A tyrosine on a loop of asparagine synthetase B from Bacteroidota, with a tryptophan and an aspartate close by, marked the site facing this 64-residue helical minibinder. All structures and binding outcomes here were predicted by computation, and none was measured.

Target sequence: MKNLIAVFTLLFATVSWVQAQDNKAPASPKITAESPDKNIKVVYGQPSKKGRVIFGAEGSNSLEKYGKVWRTGANEATEVTFKNDVMFGGKMVKAGTYTLFTIPGEKEWSVILNSTLGQWGAYDYEKIKGTDVATIKVPVSMTKSPIEKLMITPANSSIAIAWDNMTISVPVMKHG

Starting binder: DAIRIAEDAGDAEKYLAYFEEQLAQGNEEAFRLAQVLYQFTTDRRLRRKYKRLLKAYDQFRYNQ

The two are predicted to dock like this:
């Protein structure tokens, strides 16, 4: 009985330390970004690199792994809203709000729009994969120096996603 | 291995305390295994417990 209580106390203390660490860590701020014409709005959690390697192969110490689906941000999964119908990387997508997942890759990324909203992380992606509305592939460009904060930048005809040494750009054209 | 654990929900519940301790120590392999177990566990209450655990560690990882 006493040994069992001591074990539970230790486990509760370690869980409390992990929870306290999360509460005391600088939160990744929630960013809303709009294209100049306001056709594209993106809401995402903006993490910082903080000396970490962000993208890497399975088995490395990177924060995210090539080939694994990513929320494209921190905390809540990134959501994008189109005011008008668009051609999203050549795929027709109706006006509305979508979760924006990505699959990082060394030379190209997959970019996924999914109509299921309100996701935390991407841990349920296999469950909601059936509501994907678009999946496209875009090439990676490497930056000269690391980008400290995740930047998702909607322009009138594109959405750029950049973090660490990687940047991608998705062409987005108004349909019509 | 994680697939065999997910197919036995009783074993998945038994390993919760193990994953809590290993994740508190920053064990990245435990994080990977817990994610696979979460993907294949079908019991709703157990999935909620694992998701809560994964969220806590993921927030710690991301926010330092």
């Amino acid at each position: 009985m006493k040994n069992l209580i001591a074990v539970f106390t230790l486990l509760f203390a370690t869980v409390s330390w992990v929870q306290a660490q999360d509460n005391k860590a600088p939160a990744s701020p929630k960013i809303t970004a709009e294209s100049p014409d306001k056709n594209i709005k993106v809401v995402y959690g903006q993490p910082s690199k903080k000396g970490r390697v962000i993208f890497g192969a399975e088995g490395s110490n990177s924060l995210e792994k090539y080939g694994k689906v990513w929320r494209t941000g921190a905390n809540e999964a990134t959501e994008v809203t189109f005011k008008n119908d668009v051609m999203f990387g050549g795929k027709m997508v109706k006006a509305g709000t979508y979760t924006l997942f990505t699959i990082p890759g060394e030379k190209e990324w997959s970019v996924i729009l999914n109509s299921t909203l309100g996701q935390w992380g991407a841990y349920d992606y296999e469950k909601i994969k059936g509501t994907d509305v678009a999946t496209i592939k875009v090439p990676v460009s490497m930056t000269k120096s690391p980008i400290e904060k995740l930047m998702i930048t909607p322009a009138n005809s594109s959405i750029a996603i950049a973090w660490d040494n990687m940047t991608i750009s998705v062409p987005v054209m108004k349909h019509g | 291995d994680a697939i065999r654990i997910a197919e036995d929900a009783g074993d998945a519940e038994k390993y919760l305390a193990y994953f809590e301790e290993q994740l508190a120590q920053g064990n990245e392999e435990a994080f990977r295994l817990a994610q696979v177990l979460y993907q294949f566990t079908t019991d709703r209450r157990l999935r909620r417990k694992y998701k809560r655990l994964l969220k806590a560690y993921d927030q710690f990882r991301y926010n330092q």

The binder initially laid its third and fourth helices against the target's Trp120, Tyr123 and Asp124, with its own Tyr62 among neighbouring target loops. Each step mutated the reference, meaning the best binder so far.

## Step 1

p.Glu7Val/p.Gln59Glu/p.Asn63Asp was predicted to improve binding and became the reference. Binder Glu59 rested on target Trp120 as glutamine had, while Asp63 gave up a hydrogen bond to target Ser28. Position 7 made no lasting contact. The pose moved, and these contacts did not explain the gain.

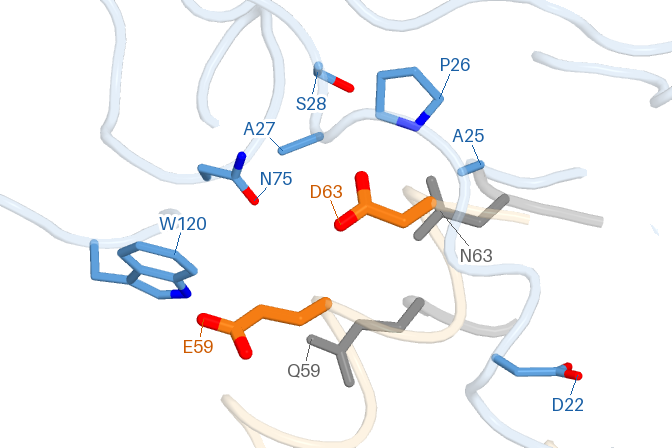
p.Asn63Asp and p.Gln59Glu near target Ser28 and Trp120, with old side chains gray, new ones orange and target residues blue. Dashes in these pictures mark polar contacts in a single prediction; a bond that most other predictions lack is treated as absent in the text.

## Step 2

p.Lys55Arg/p.Asp58Gly/p.Gln64Pro came out far behind in the prediction, with no reliable pose. Binder Asp58 had formed a salt bridge with target Arg71 and a hydrogen bond with Tyr123, neither possible for glycine's missing side chain. That loss was a plausible cause, although glycine also destabilizes helices and proline might have disturbed binder Gln64's backbone bond to target Lys50.

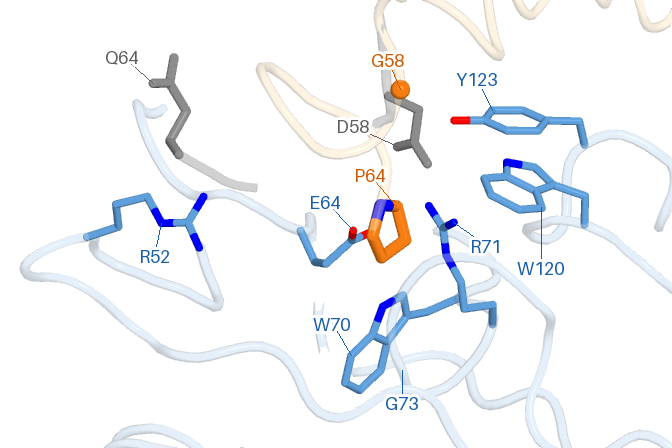
p.Gln64Pro and p.Asp58Gly, overlaid on the earlier pose, with target Arg52, Arg71 and Tyr123.

## Step 3

With p.Gln22Phe/p.Arg32Asn/p.Tyr62Ile, the binder was predicted to bind more weakly. Its Tyr62 had fitted against target Pro47, Leu63, Ala74 and Trp163 and hydrogen-bonded to Glu64 and Trp70. Isoleucine, shorter and without a hydroxyl, managed only packing on Ala74 and a backbone bond to Arg52. This probably outweighed the other mutations, which had little target contact.

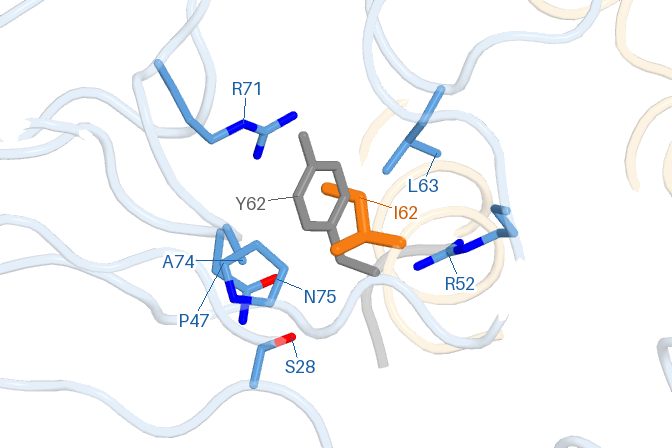
p.Tyr62Ile among target Pro47, Arg52, Leu63 and Ala74.

## Step 4

p.Leu33Val/p.Leu54Arg/p.Tyr62Gln was predicted to impair binding severely, and no dependable pose emerged. Glutamine can hydrogen-bond but lacks the broad ring that binder Tyr62 had set into its pocket. Arg54 also introduced charge where leucine had grazed target Tyr123, so the cause remained ambiguous.

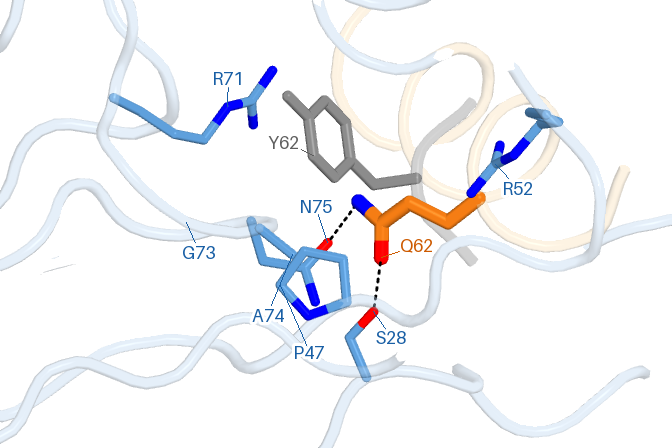
p.Tyr62Gln with target Pro47, Arg71 and Ala74.

## Step 5

p.Arg4Glu/p.Lys51Met/p.Leu54Ile came out ahead in the prediction and was carried forward. Binder position 51 exchanged a salt bridge with target Asp124 for packing on Tyr123, and Ile54 settled on the ring that leucine had only brushed. Glu4 stayed off the interface. Nonpolar cover for the target tyrosine may have been worth more than the ion pair.

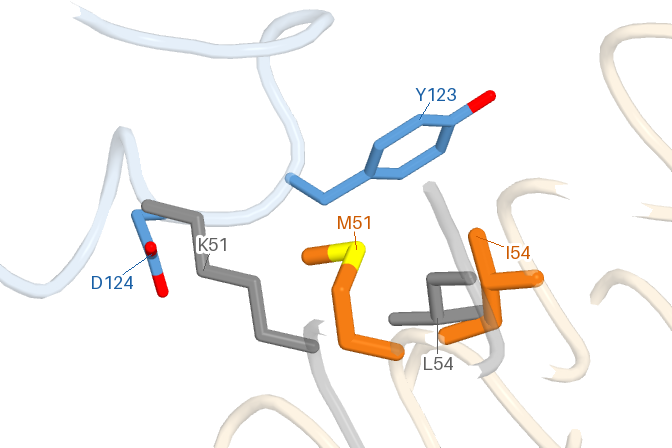
p.Lys51Met and p.Leu54Ile beside target Tyr123 and Asp124.

## Step 6

p.Phe19Leu/p.Lys49Gln/p.Ile54Leu fell behind in the prediction. Back as leucine, binder position 54 lost its hold on target Tyr123, and binder Asp58 stopped packing there too. Positions 19 and 49 made no lasting contact, which suggested that isoleucine's branching near the backbone suited the ring better.

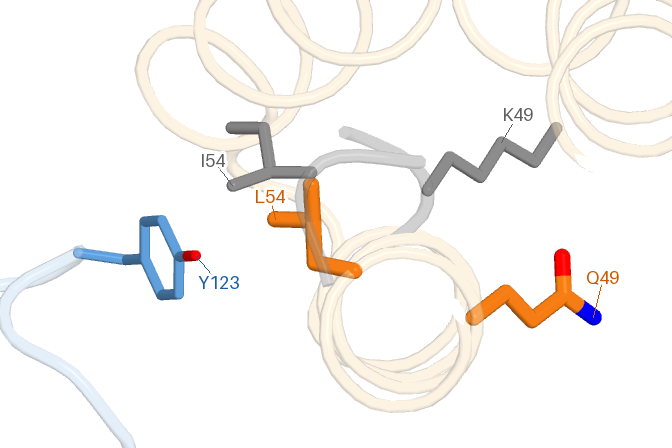
p.Ile54Leu and p.Lys49Gln with target Tyr123.

## Step 7

The p.Gln25Leu/p.Gln35Ile/p.Lys49Arg variant was predicted to bind more tightly, making it the new reference. Only Ile35 of the three lay at the interface, replacing a polar amide against target Tyr123 with hydrocarbon. As the pose adjusted, binder Met51 moved from Tyr123 to target Trp120, and binder Asp58 gained a hydrogen bond to that tryptophan. Either effect could have helped.

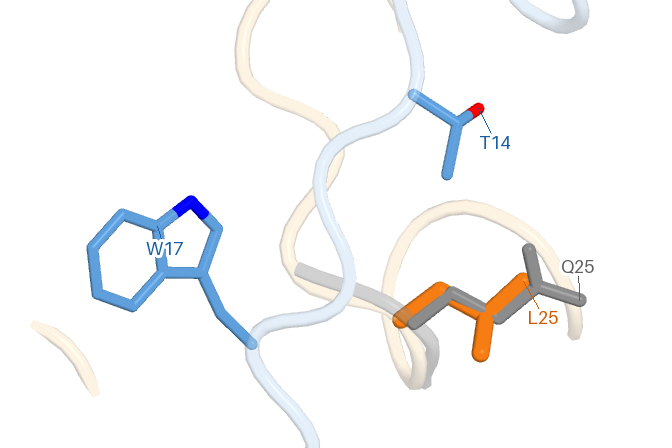
p.Gln25Leu near target Thr14 and Trp17, with the old binder overlaid on the new pose.

## Step 8

p.Ile5Lys/p.Met51Phe/p.Arg61Lys was predicted to impair binding. Binder Phe51 still lay on target Trp120, and Lys61 kept the backbone bond to target Arg52. However, the pose changed, and binder Tyr62 lost hydrogen bonds to target Arg52, Arg71 and Gly73, so the damage may have been indirect.

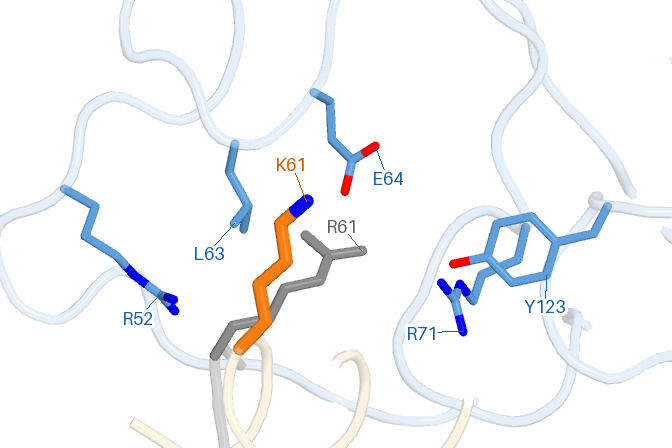
p.Arg61Lys near target Arg52, Leu63 and Arg71.

## Step 9

The prediction put p.Ile5Leu/p.Gln39Met/p.Tyr62Trp/p.Gln64Asp far behind. Binder Trp62 retained only packing on target Leu63 and the backbone bond to Arg52, losing tyrosine's bonds to Glu64, Trp70, Arg71 and Gly73. A larger ring without the hydroxyl apparently fitted poorly. Binder Met39 also forfeited glutamine's hydrogen bond to the backbone of target Tyr123.

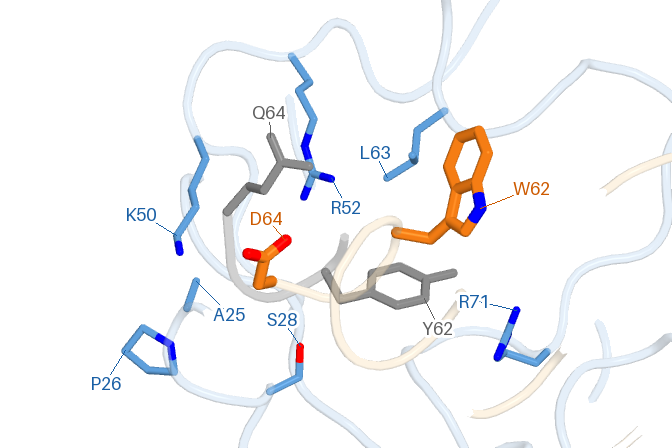
p.Tyr62Trp and p.Gln64Asp with target Lys50, Arg52, Leu63 and Arg71.

## Step 10

p.Ile5Tyr/p.Leu25Met/p.Glu29Gly left predicted binding essentially unchanged, and the reference stood. None of these binder positions had lasting target contact before or after, consistent with their tolerance.

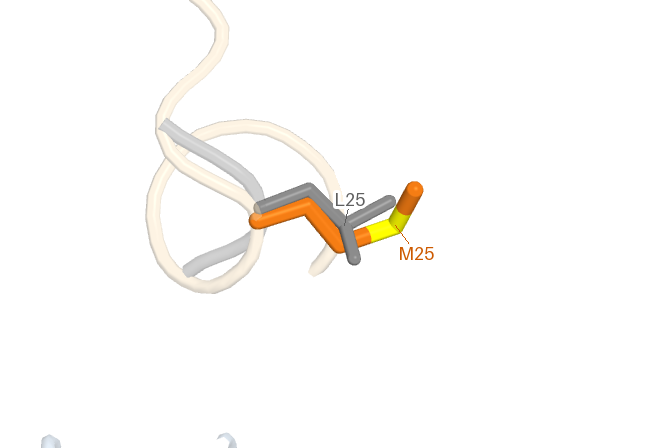
p.Leu25Met, with the old binder overlaid on the new pose and no target residue near enough to draw.

## Step 11

p.Tyr15Ile/p.Leu33Ala/p.Asp63Asn came out level in the prediction and was not kept. Binder Asn63 added hydrogen bonds to target Pro26 and Ser28, while Ile15 and Ala33 contributed little contact. The extra bonds brought no net gain, perhaps because they merely replaced bonds to water.

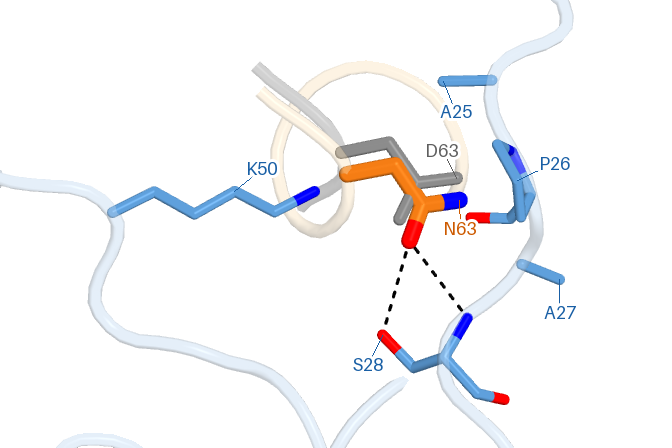
p.Asp63Asn along the target loop from Ala25 to Ser28, with Lys50.

## Step 12

p.Ala30Met/p.Tyr38Met/p.Asp58His was predicted to impair binding greatly, leaving the pose uncertain. Binder Tyr38 had packed on target Tyr123 and hydrogen-bonded to Asp124, while binder Asp58 had linked target Arg71, Trp120 and Tyr123. Methionine lacks the hydroxyl and histidine the negative charge, so either could have been responsible.

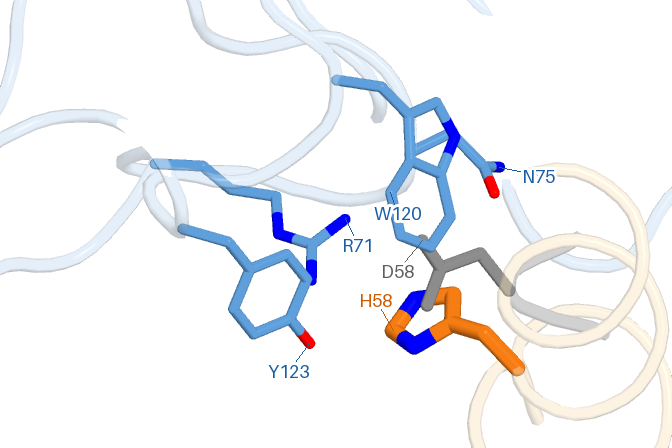
p.Asp58His with target Arg71, Trp120 and Tyr123.

## Step 13

Carrying p.Ala24Phe/p.Leu33Trp/p.Gln39Met/p.Lys55Arg, the binder was predicted to bind much more weakly. Its Arg55 stayed on target Trp120, but Met39 again lost the bond to the target Tyr123 backbone. Binder Tyr38 and Met51 slipped off the target's aromatic rings. Bulky Phe24 and Trp33 made no lasting target contact but might have disturbed the binder's own packing.

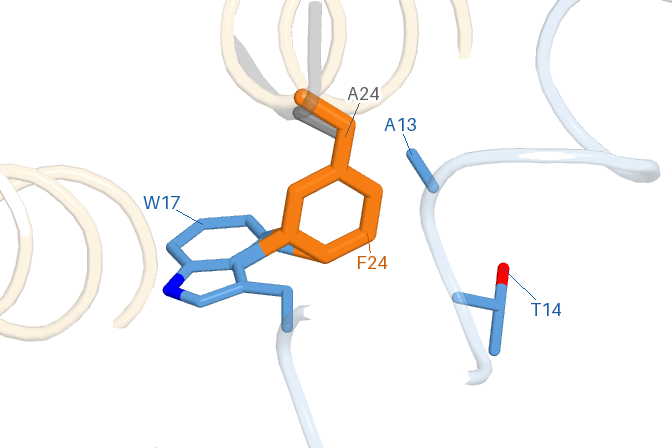
p.Ala24Phe near target Ala13, Thr14 and Trp17, with the old binder overlaid on the new pose.

## Step 14

p.Tyr18Leu/p.Ala30Ile/p.Glu59Asp also finished far behind in the prediction. One methylene shorter than glutamate, binder Asp59 only skimmed target Trp120, and binder Tyr62 lost its bond to target Arg71. Reach may have mattered, though Leu18 and Ile30, with little target contact, could have altered the fold.

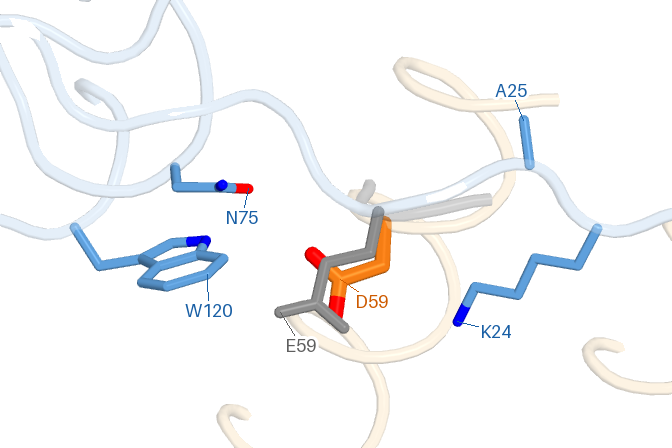
p.Glu59Asp with target Lys24, Asn75 and Trp120.

## Step 15

p.Phe19Leu/p.Thr41Glu/p.Arg44Pro/p.Phe60Arg was predicted to improve binding and became the reference. None of these binder positions held a lasting target contact before or after, so the interface offered no explanation. Proline often suits the start of a helix, and Pro44 might have steadied the fourth.

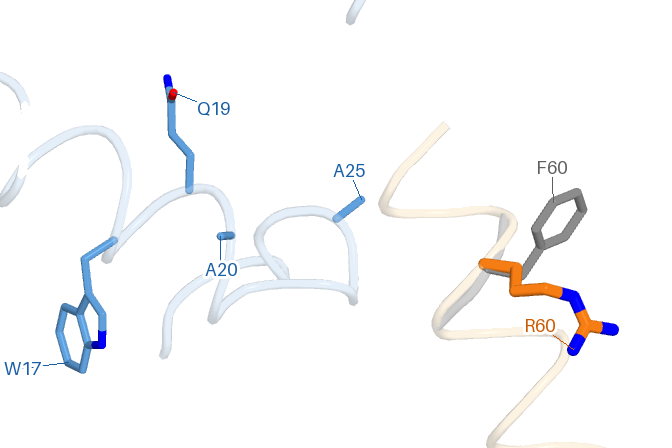
p.Phe60Arg with target Trp17, Gln19, Ala20 and Ala25.

## Step 16

p.Lys55Phe/p.Asp58Met/p.Arg61Asp/p.Gln64Asp came out far behind in the prediction, without a credible pose. Methionine could not reproduce binder Asp58's salt bridge to target Arg71 or its hydrogen bonds to Trp120 and Tyr123. Every replacement of this aspartate accompanied a large predicted loss, although none was tested alone.

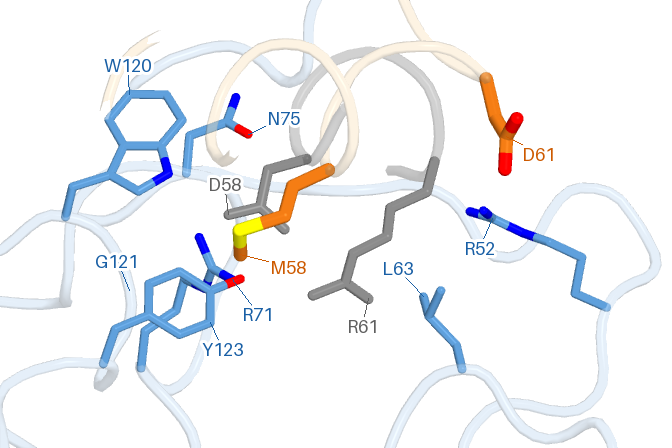
p.Asp58Met and p.Arg61Asp, overlaid on the earlier pose, with target Arg52, Arg71, Trp120 and Tyr123.

## What the predictions favored

The best design combined the mutations of steps 1, 5, 7 and 15. It was predicted to bind far more tightly than the starting binder, with a confidently modelled interface.

Final binder: DAIEIAVDAGDAEKYLAYLEEQLALGNEEAFRLAIVLYQFETDPRLRRRYMRLIKAYDERRYDQ

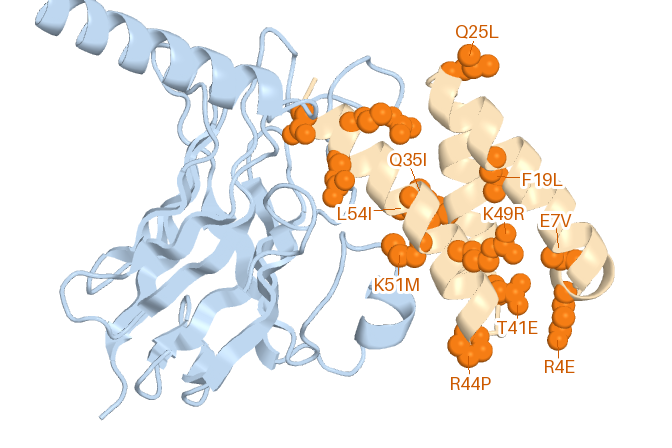
The final complex, with the target pale blue, the binder pale orange and side chains differing from the start as orange spheres.

The predictions favored two binder anchors: Asp58, offering a small negative side chain to target Arg71, Trp120 and Tyr123, and Tyr62, combining ring packing with hydrogen bonds in the pocket around target Pro47, Glu64 and Trp70.

Around target Tyr123, they favored nonpolar Ile35 and Ile54 on the ring, with Gln39 bonding to the backbone. Binder Tyr38 and Arg47 supplied a hydrogen bond and a positive charge to target Asp124. Target Trp120 was covered by the long chains of binder Met51, Lys55 and Glu59, the last also pairing with target Lys24.

Since mutations always came in groups, these preferences were inferences. The changes to avoid, on the same evidence, were replacing either anchor, shortening Glu59, returning position 54 to leucine and removing the hydrogen-bonding groups of Tyr38 or Gln39.